Side-chain swaps in a minibinder for PP5

The target is the PP5 protein from Symbiodinium.

Target sequence: MAEAERVRQQGNMAVKAGHWREAIEFYTQALGLVGMHTGCREHALILGNRCHCYMRLGRHGDARADAERAVEVDPTYTKGLYRLALCQKELSDLAGAWESATRAAALEPTNPEISVLQATIARLEG

Starting binder sequence: SSPAEELAGRGLSPEEQRERAERIVEESERLARRFGISLDEYLAALEQFLEEIAEAEGDEDDAMSDQEAFDALSEEMEAKQRAAQ

Modelled complex:
């Protein structure tokens, strides 16, 4: 677990430098190091971080797969739900996006990132 | 509206969340018109602005409301327009 966290931090540094492909490589390595620690918060965080990188590269299908797994691993991971909603929106699954965003809002009701996302989804539906 | 935002801190019903989203769309449409951009461009800018603030994480008192987010982005856009003149 500590090794997986260190490699995730390397991915985070690559993200700060705007090196999305390099970050994905680090997060993928970190996922391998998580091994059999399924259902832990770290596993969900790594998946959510890789999802973000896939989104920045326009790889929305890959991003959704990671976000779905992150939420499956930890259903209370608000950022994971938020990122799943973003992916669903980009893939034109507006009903799914609203559901995921609504779950995120239930966990962090005052977070304007989530309410603005809900507004975007509502606008696209209307 | 401040009382409604305080209740948001305790979890909104699905109906209340949709009403909040509709109000955000309405205000965004008004501001987009004011700044001469499309609603889609405005919402994208607002989303990115909020994401950048969240990543900075420098201020733990940063419990920004929807209206505060609108105001902050408006100030940034107005400053940008003045600098371009």
């Amino acid at each position: 677990m500590a090794e997986a966290e260190r490699v995730r931090q390397q991915g985070n540094m690559a993200v700060k430098a705007g090196h999305w492909r390099e970050a994905i490589e680090f997060y993928t390595q970190a996922l391998g190091l998580v091994g059999m620690h399924t259902g832990c918060r770290e596993h969900a965080l790594i998946l959510g971080n890789r999802c973000h990188c896939y989104m920045r590269l326009g790889r929305h299908g890959d991003a959704r797969a990671d976000a779905e797994r992150a939420v499956e691993v930890d259903p209370t991971y608000t950022k994971g739900l938020y990122r799943l909603a973003l992916c669903q929106k980009e893939l034109s699954d507006l009903a799914g996006a609203w559901e995921s965003a609504t779950r995120a809002a239930a966990l962090e009701p005052t977070n304007p990132e989530i309410s603005v996302l809900q507004a975007t989804i509502a606008r696209l539906e209307g | 509206s401040s009382p409604a935002e305080e209740l948001a801190g305790r979890g909104l019903s699905p109906e209340e969340q949709r009403e909040r989203a509709e109000r955000i769309v309405e205000e965004s449409e008004r501001l987009a018109r004011r700044f001469g951009i499309s609603l889609d461009e405005y919402l994208a800018a607002l989303e990115q602005f909020l994401e950048e603030i969240a990543e900075a994480e420098g201020d733990e008192d940063d419990a920004m409301s929807d209206q505060e987010a609108f105001d902050a982005l408006s100030e940034e856009m107005e400053a940008k327009q003045r600098a371009a003149q």

Nothing here is measured in a lab: every structure and outcome is a computed prediction.

Round 1. Does swapping the binder's aspartate 61 to alanine weaken predicted binding?

Result: No, it strengthens it, and this variant becomes the parent sequence. Neither residue at this loop position holds a steady target contact. Binder Leu43 newly rests against target Arg123, but the contacts do not show why.

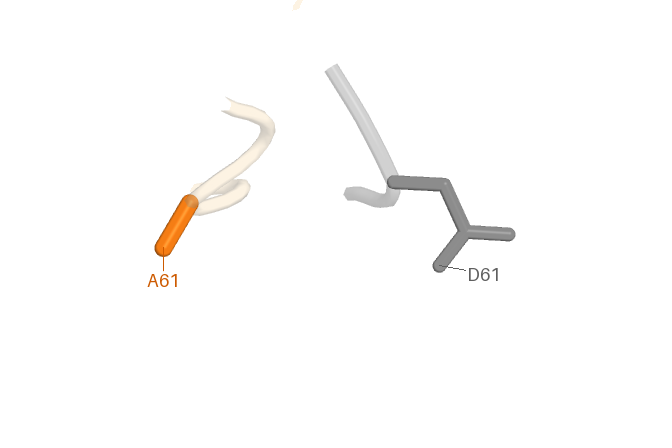
Aspartate 61 to alanine, with the old binder laid onto the new pose, the old side chain gray and the new orange; target residues, blue elsewhere, are too distant to draw. The close-ups each come from a single predicted structure, whose polar contacts are dashed; some don't hold up in repeat predictions, and the text doesn't count them.

Round 2. What does isoleucine 24 to valine do to predicted binding?

Result: Nothing notable, so the parent stays. In helix 2, the smaller side chain still meets target Ala119 and trades Ser115 for Val116. Binder Gln17 gains a hydrogen bond to target Thr102, while binder Arg20 and Glu47 lose theirs to target Ser115 and Thr120.

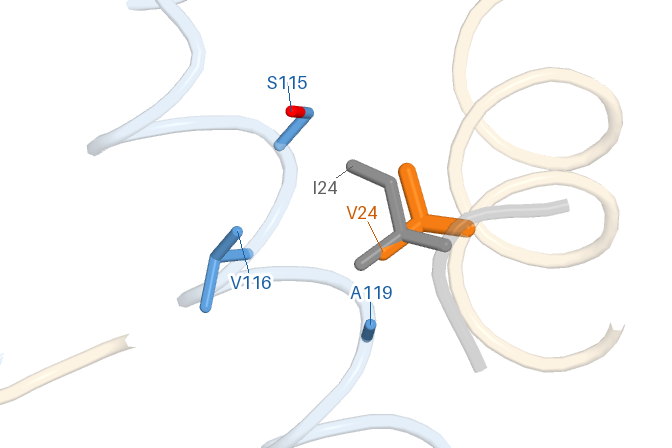
Isoleucine 24 to valine, with target Ser115, Val116 and Ala119.

Round 3. Does alanine 56 to glutamate reduce the binder's modelled affinity?

Result: No, it leaves it about as is, and the parent is kept. This helix 3 position has no lasting target contact before or after, which may be why the added charge is tolerated.

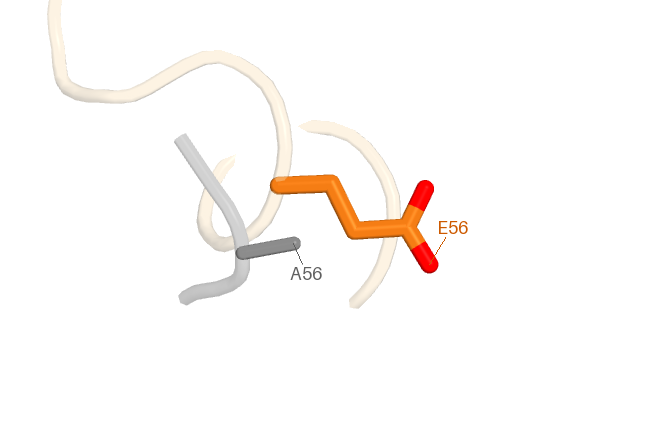
Alanine 56 to glutamate, with no target residue near enough to draw.

Round 4. If we swap leucine 50 to lysine, do we lose predicted affinity?

Result: Yes, it falls sharply, and the swap is dropped. From helix 3, leucine lies against target Pro112, Glu113 and Val116. The lysine variant cannot be placed reliably on the target. Burying a charge beside proline and valine probably costs too much, even with a glutamate nearby.

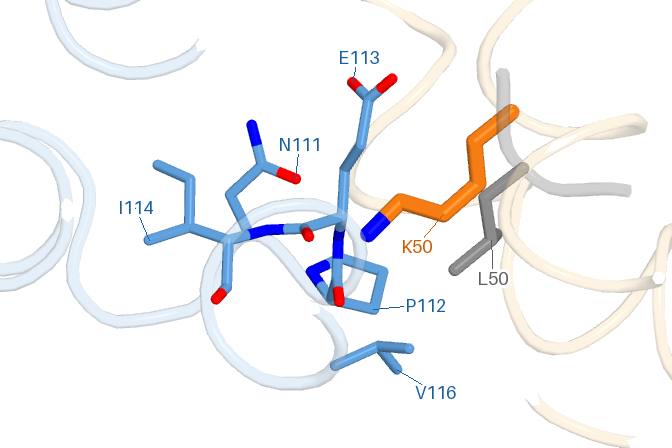
Leucine 50 to lysine, laid onto the parent's pose, with target Pro112, Glu113 and Val116.

Round 5. Does the variant with serine 2 to asparagine and serine 65 to threonine enhance computed binding?

Result: No, it is essentially unaltered, and the parent stands. Both swaps keep loop positions polar. Position 2 has no steady partner, and either residue at 65 only grazes target Pro112.

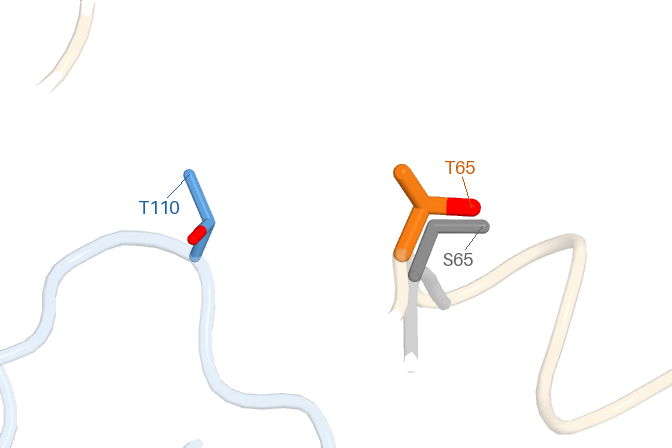
Serine 65 to threonine, with target Thr110.

Round 6. Do leucine 39 to isoleucine and glycine 58 to asparagine weaken predicted binding?

Result: Yes, they do, and neither is kept. In helix 3, isoleucine meets target Arg123 as leucine does, and loop position 58 still has no steady contact. Binder Gln17 stops packing against target Thr102. Either swap could be responsible.

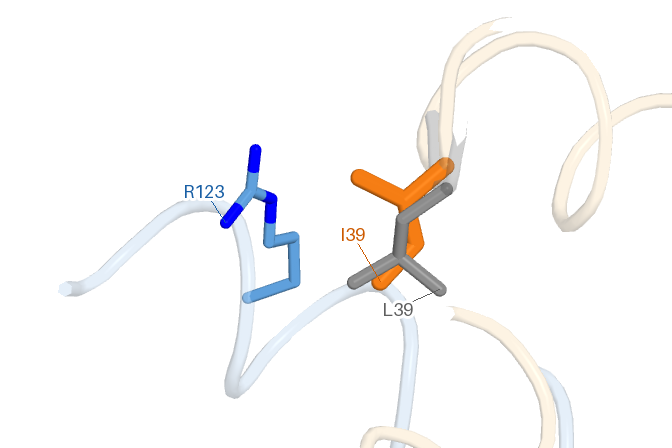
Leucine 39 to isoleucine, with target Arg123.

Round 7. What do arginine 18 to tyrosine and leucine 39 to tyrosine do to modelled binding?

Result: They weaken it greatly and are discarded. In the parent, Arg18 of helix 2 lies against target Trp98, and binder Leu39 against target Arg123. The variant's pose is uncertain. Rigid rings may fit poorly at one site or both.

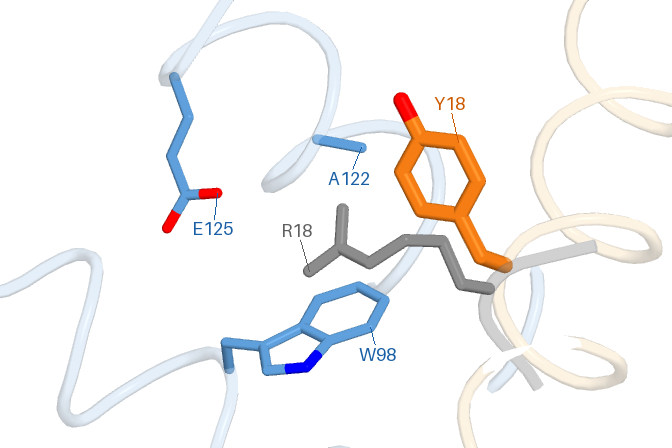
Arginine 18 to tyrosine, with target Trp98, Ala122 and Glu125.

Round 8. Do arginine 10 to lysine and serine 65 to aspartate reduce expected affinity?

Result: No, they leave it much as is, and the parent remains. Position 10, in helix 1, stays positive and brushes target Pro109 instead of Ala106, while position 65 still skims target Pro112. Binder Leu43 loses its contact with target Arg123 at no evident net cost.

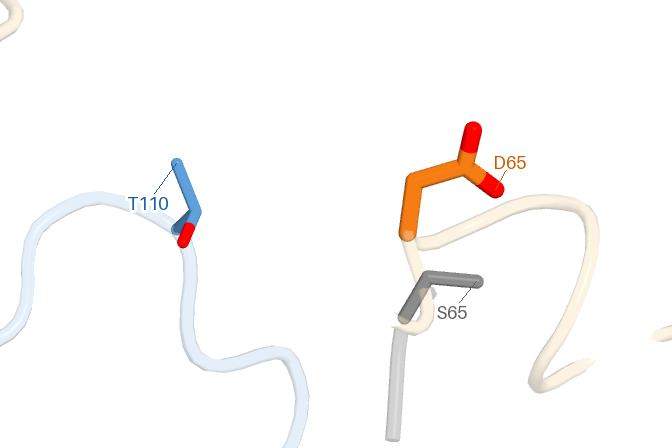
Serine 65 to aspartate, with target Thr110.

Round 9. If we swap glycine 58 to tryptophan, do we lose computed affinity?

Result: Yes, it falls steeply, so glycine stays. Unlike glycine, tryptophan reaches target Asn49, and binder Glu51 and Glu55 now meet target His52. These added contacts do not explain the loss; perhaps the loop needs a backbone shape that glycine adopts most easily.

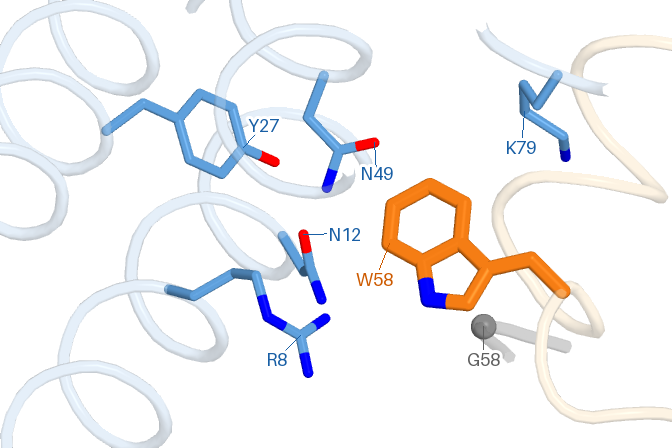
Glycine 58 to tryptophan, with the old binder laid onto the new pose, near target Asn12, Asn49 and Lys79.

Round 10. Does the glycine 58 to glutamine variant enhance predicted binding?

Result: No, it reduces it greatly and is set aside. No dependable pose emerges, although glycine has no steady contact to lose. Two such different replacements faring badly suggests that glycine's small size or flexibility matters.

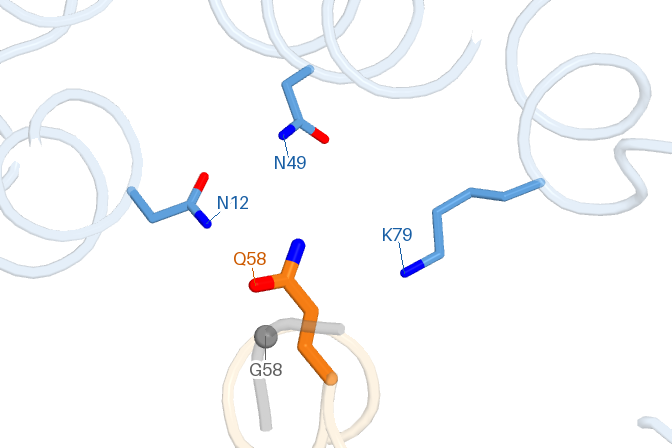
Glycine 58 to glutamine, with target Asn12, Asn49 and Lys79.

Round 11. Do glutamate 47 to aspartate and alanine 54 to isoleucine weaken modelled binding?

Result: Yes, severely, and the parent is retained. In helix 3, Glu47 forms a salt bridge with target Lys89 and both touches and hydrogen-bonds to target Thr120, while binder Ala54 just reaches target Glu113. The variant has no trustworthy placement. Aspartate may be too short, or isoleucine too bulky.

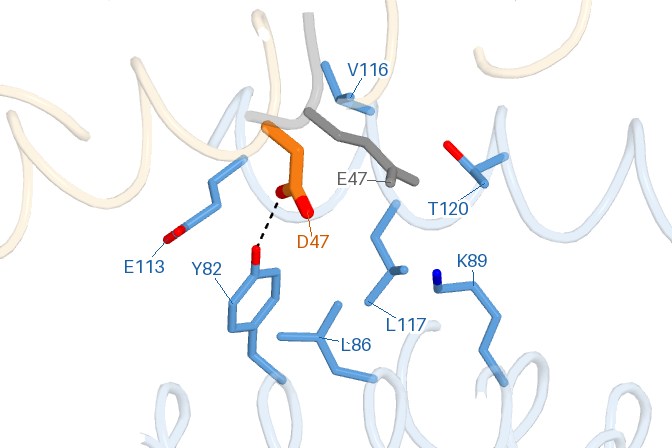
Glutamate 47 to aspartate, with target Lys89, Val116, Leu117 and Thr120.

Round 12. What do leucine 39 to phenylalanine and leucine 43 to serine do to predicted binding?

Result: They weaken it sharply, and both are dropped. The two helix 3 leucines press against target Arg123, whose long side chain offers nonpolar surface as well as charge. The variant's pose is unresolved, but a ring and a small polar group plausibly spoil that fit.

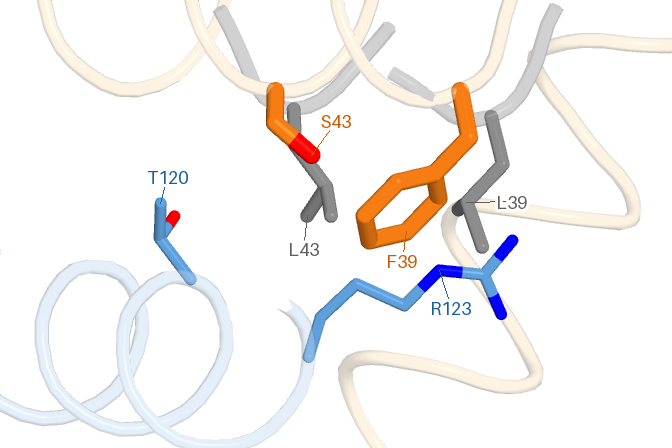
Leucine 39 to phenylalanine and leucine 43 to serine, with target Thr120 and Arg123.

Round 13. Do arginine 10 to glutamine and aspartate 40 to tyrosine reduce computed affinity?

Result: Yes, by a wide margin, so the parent stays. Binder Arg10 only brushes target Ala106, whereas Asp40, in binder helix 3, forms a salt bridge with target Arg123. Losing that charge pair is the likelier cause, though the swaps are not separated and the variant has no reliable pose.

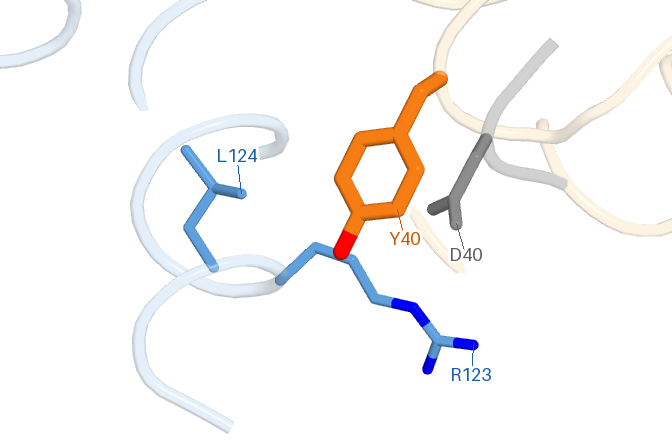
Aspartate 40 to tyrosine, with target Arg123 and Leu124.

Round 14. If we swap arginine 18 to isoleucine and alanine 69 to valine, do we lose expected affinity?

Result: Yes, it falls, and neither swap is kept. Isoleucine preserves the contact with target Trp98, and valine, in helix 4, adds one with target Pro112. Binder Glu55 meets target His52, and binder Asp59 pairs with target Lys79. However, hydrogen bonds to target Thr120 and Ser115 disappear, and binder Asp62 nears the like-charged target Glu113, which may outweigh the gains.

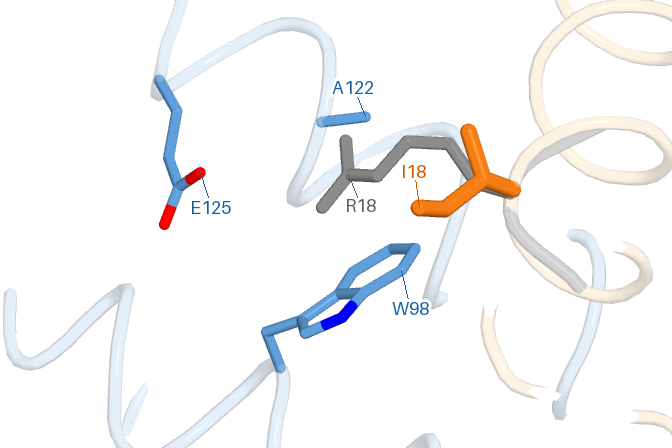
Arginine 18 to isoleucine, with target Trp98, Ala122 and Glu125.

Round 15. Does leucine 39 to phenylalanine alone enhance modelled binding?

Result: No, it reduces it greatly, so leucine stays against target Arg123. The variant cannot be positioned with confidence, possibly because the ring crowds this site. This swap would suffice to explain round 12, leaving the effect of serine at 43 unknown.

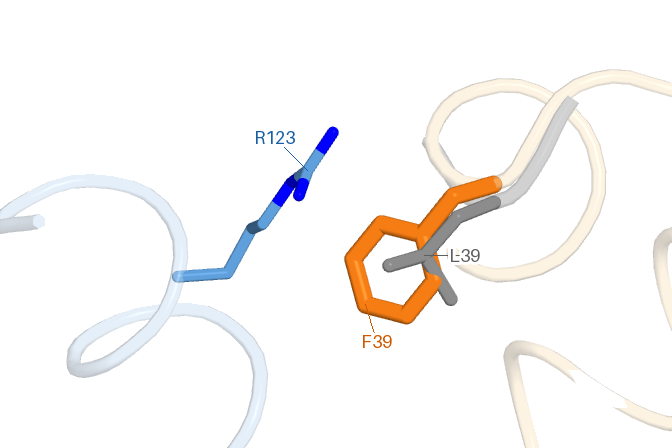
Leucine 39 to phenylalanine, laid onto the parent's pose, with target Arg123.

Round 16. Do glutamate 47 to leucine and glutamate 51 to lysine weaken predicted binding?

Result: No, it looks unaffected, and the parent is unchanged. Position 47 exchanges its polar links to target Lys89 and Thr120 for packing against Glu113 and Val116. Position 51, also in helix 3, loses a hydrogen bond to target Tyr82 and only grazes Glu113. Binder Asp66 loses its bond to target Ser115. The new packing may offset these losses.

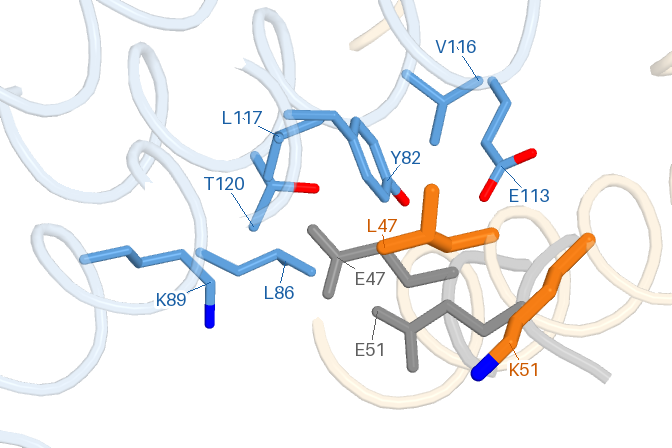
Glutamate 47 to leucine and glutamate 51 to lysine, with target Tyr82, Lys89, Glu113 and Val116.

Round 17. What do leucine 12 to methionine and arginine 18 to histidine do to computed binding?

Result: They weaken it and are discarded. Methionine, in a loop, sits more firmly on target Pro109 than leucine, but histidine scarcely reaches target Trp98. A hydrogen bond to target Thr102 forms and one to Thr120 breaks. Poorer coverage of the tryptophan may contribute.

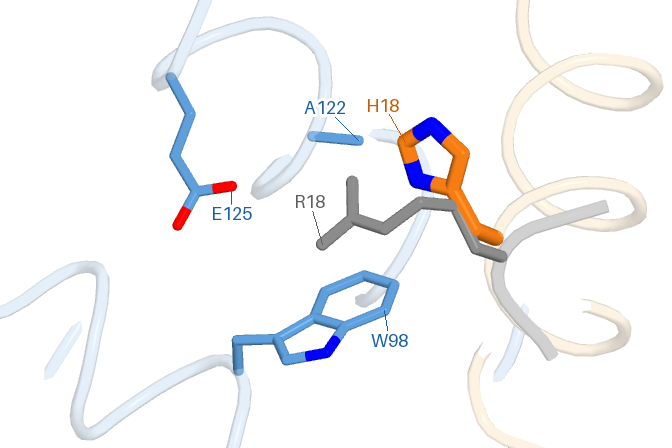
Arginine 18 to histidine, with target Trp98, Ala122 and Glu125.

Round 18. Do valine 25 to leucine and glutamate 47 to leucine reduce predicted affinity?

Result: No, they raise it, and both enter the parent sequence. In helix 2, the longer Leu25 keeps target Ala119 and adds Arg123. Position 47 leaves target Lys89 and Thr120 for the nonpolar Val116 and Leu117, while binder Asp66 loses its bond to target Ser115. Broader hydrophobic packing is a plausible reason, though neither swap is tested alone.

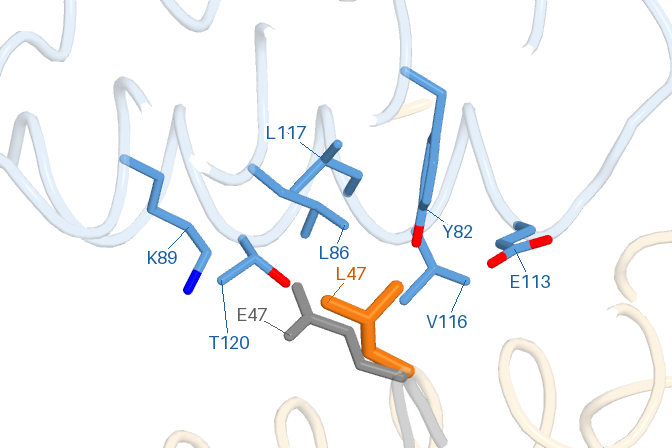
Glutamate 47 to leucine, with target Lys89, Val116, Leu117 and Thr120.

Round 19. If we swap isoleucine 24 to valine and glutamate 60 to lysine, do we lose modelled affinity?

Result: No, we gain it, and both are carried forward. Valine again keeps target Ala119 and trades Ser115 for Val116, while loop position 60 has no steady contact with either charge. Target Ser115 now hydrogen-bonds to binder Asp66 instead of Arg20, and binder Ala69 settles against target Pro112. Valine alone changes little in round 2, so the gain may reflect the charge reversal, the newer parent or their combination with valine.

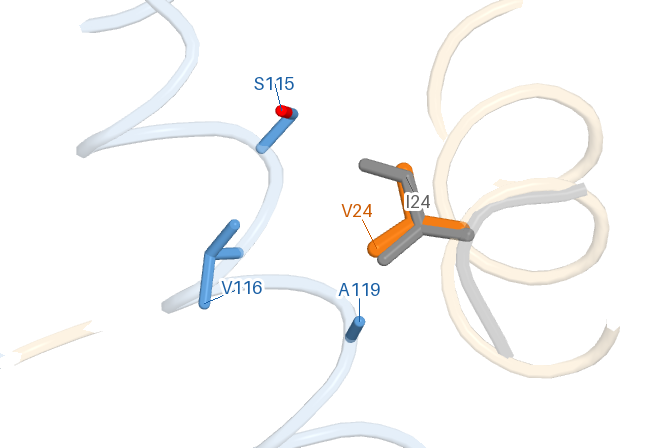
Isoleucine 24 to valine, with target Ser115, Val116 and Ala119.

The round 19 variant is the best overall, with a confidently modelled interface and far better predicted binding than the start. It differs from the start by Val24, Leu25, Leu47, Lys60 and Ala61.

Final binder sequence: SSPAEELAGRGLSPEEQRERAERVLEESERLARRFGISLDEYLAALLQFLEEIAEAEGDKADAMSDQEAFDALSEEMEAKQRAAQ

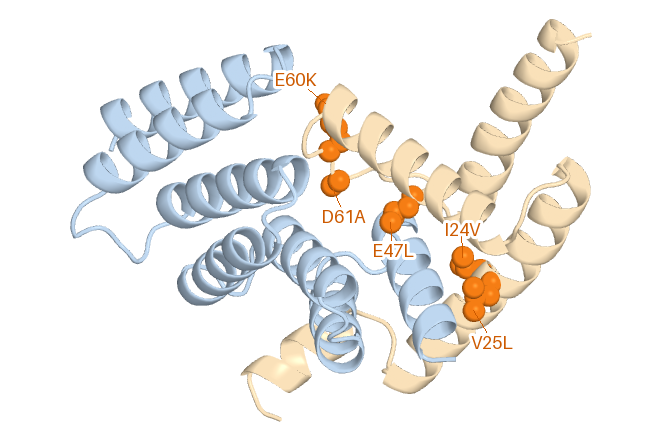
The final complex, target pale blue and binder pale orange, with side chains that differ from the start as orange spheres.

For this target, the predictions favor aliphatic side chains along binder helices 2 and 3. Val24 and leucines 46, 47 and 50 gather around target Val116, binder Ala21 and Leu25 cover target Ala119, and binder leucines 25, 39 and 43 flank target Arg123, whose charge pairs with binder Asp40.

Around that core, they favor arginine at binder position 18, against target Trp98 and Glu125; every variant replacing it fares worse, though each carries a second swap. The best model also has hydrogen bonds from binder Gln17 to target Thr102 and Gln118, binder Arg20 to the target backbone at Pro109 and Thr110, binder Glu51 to target Tyr82, and binder Asp66 to target Ser115, none tested alone.

The predictions argue against lysine at binder position 50, an aromatic ring at 39, replacing Gly58 and, less certainly, removing the acid at 40. Extra contacts alone do not ensure better predicted binding, and loop residues can matter without touching the target.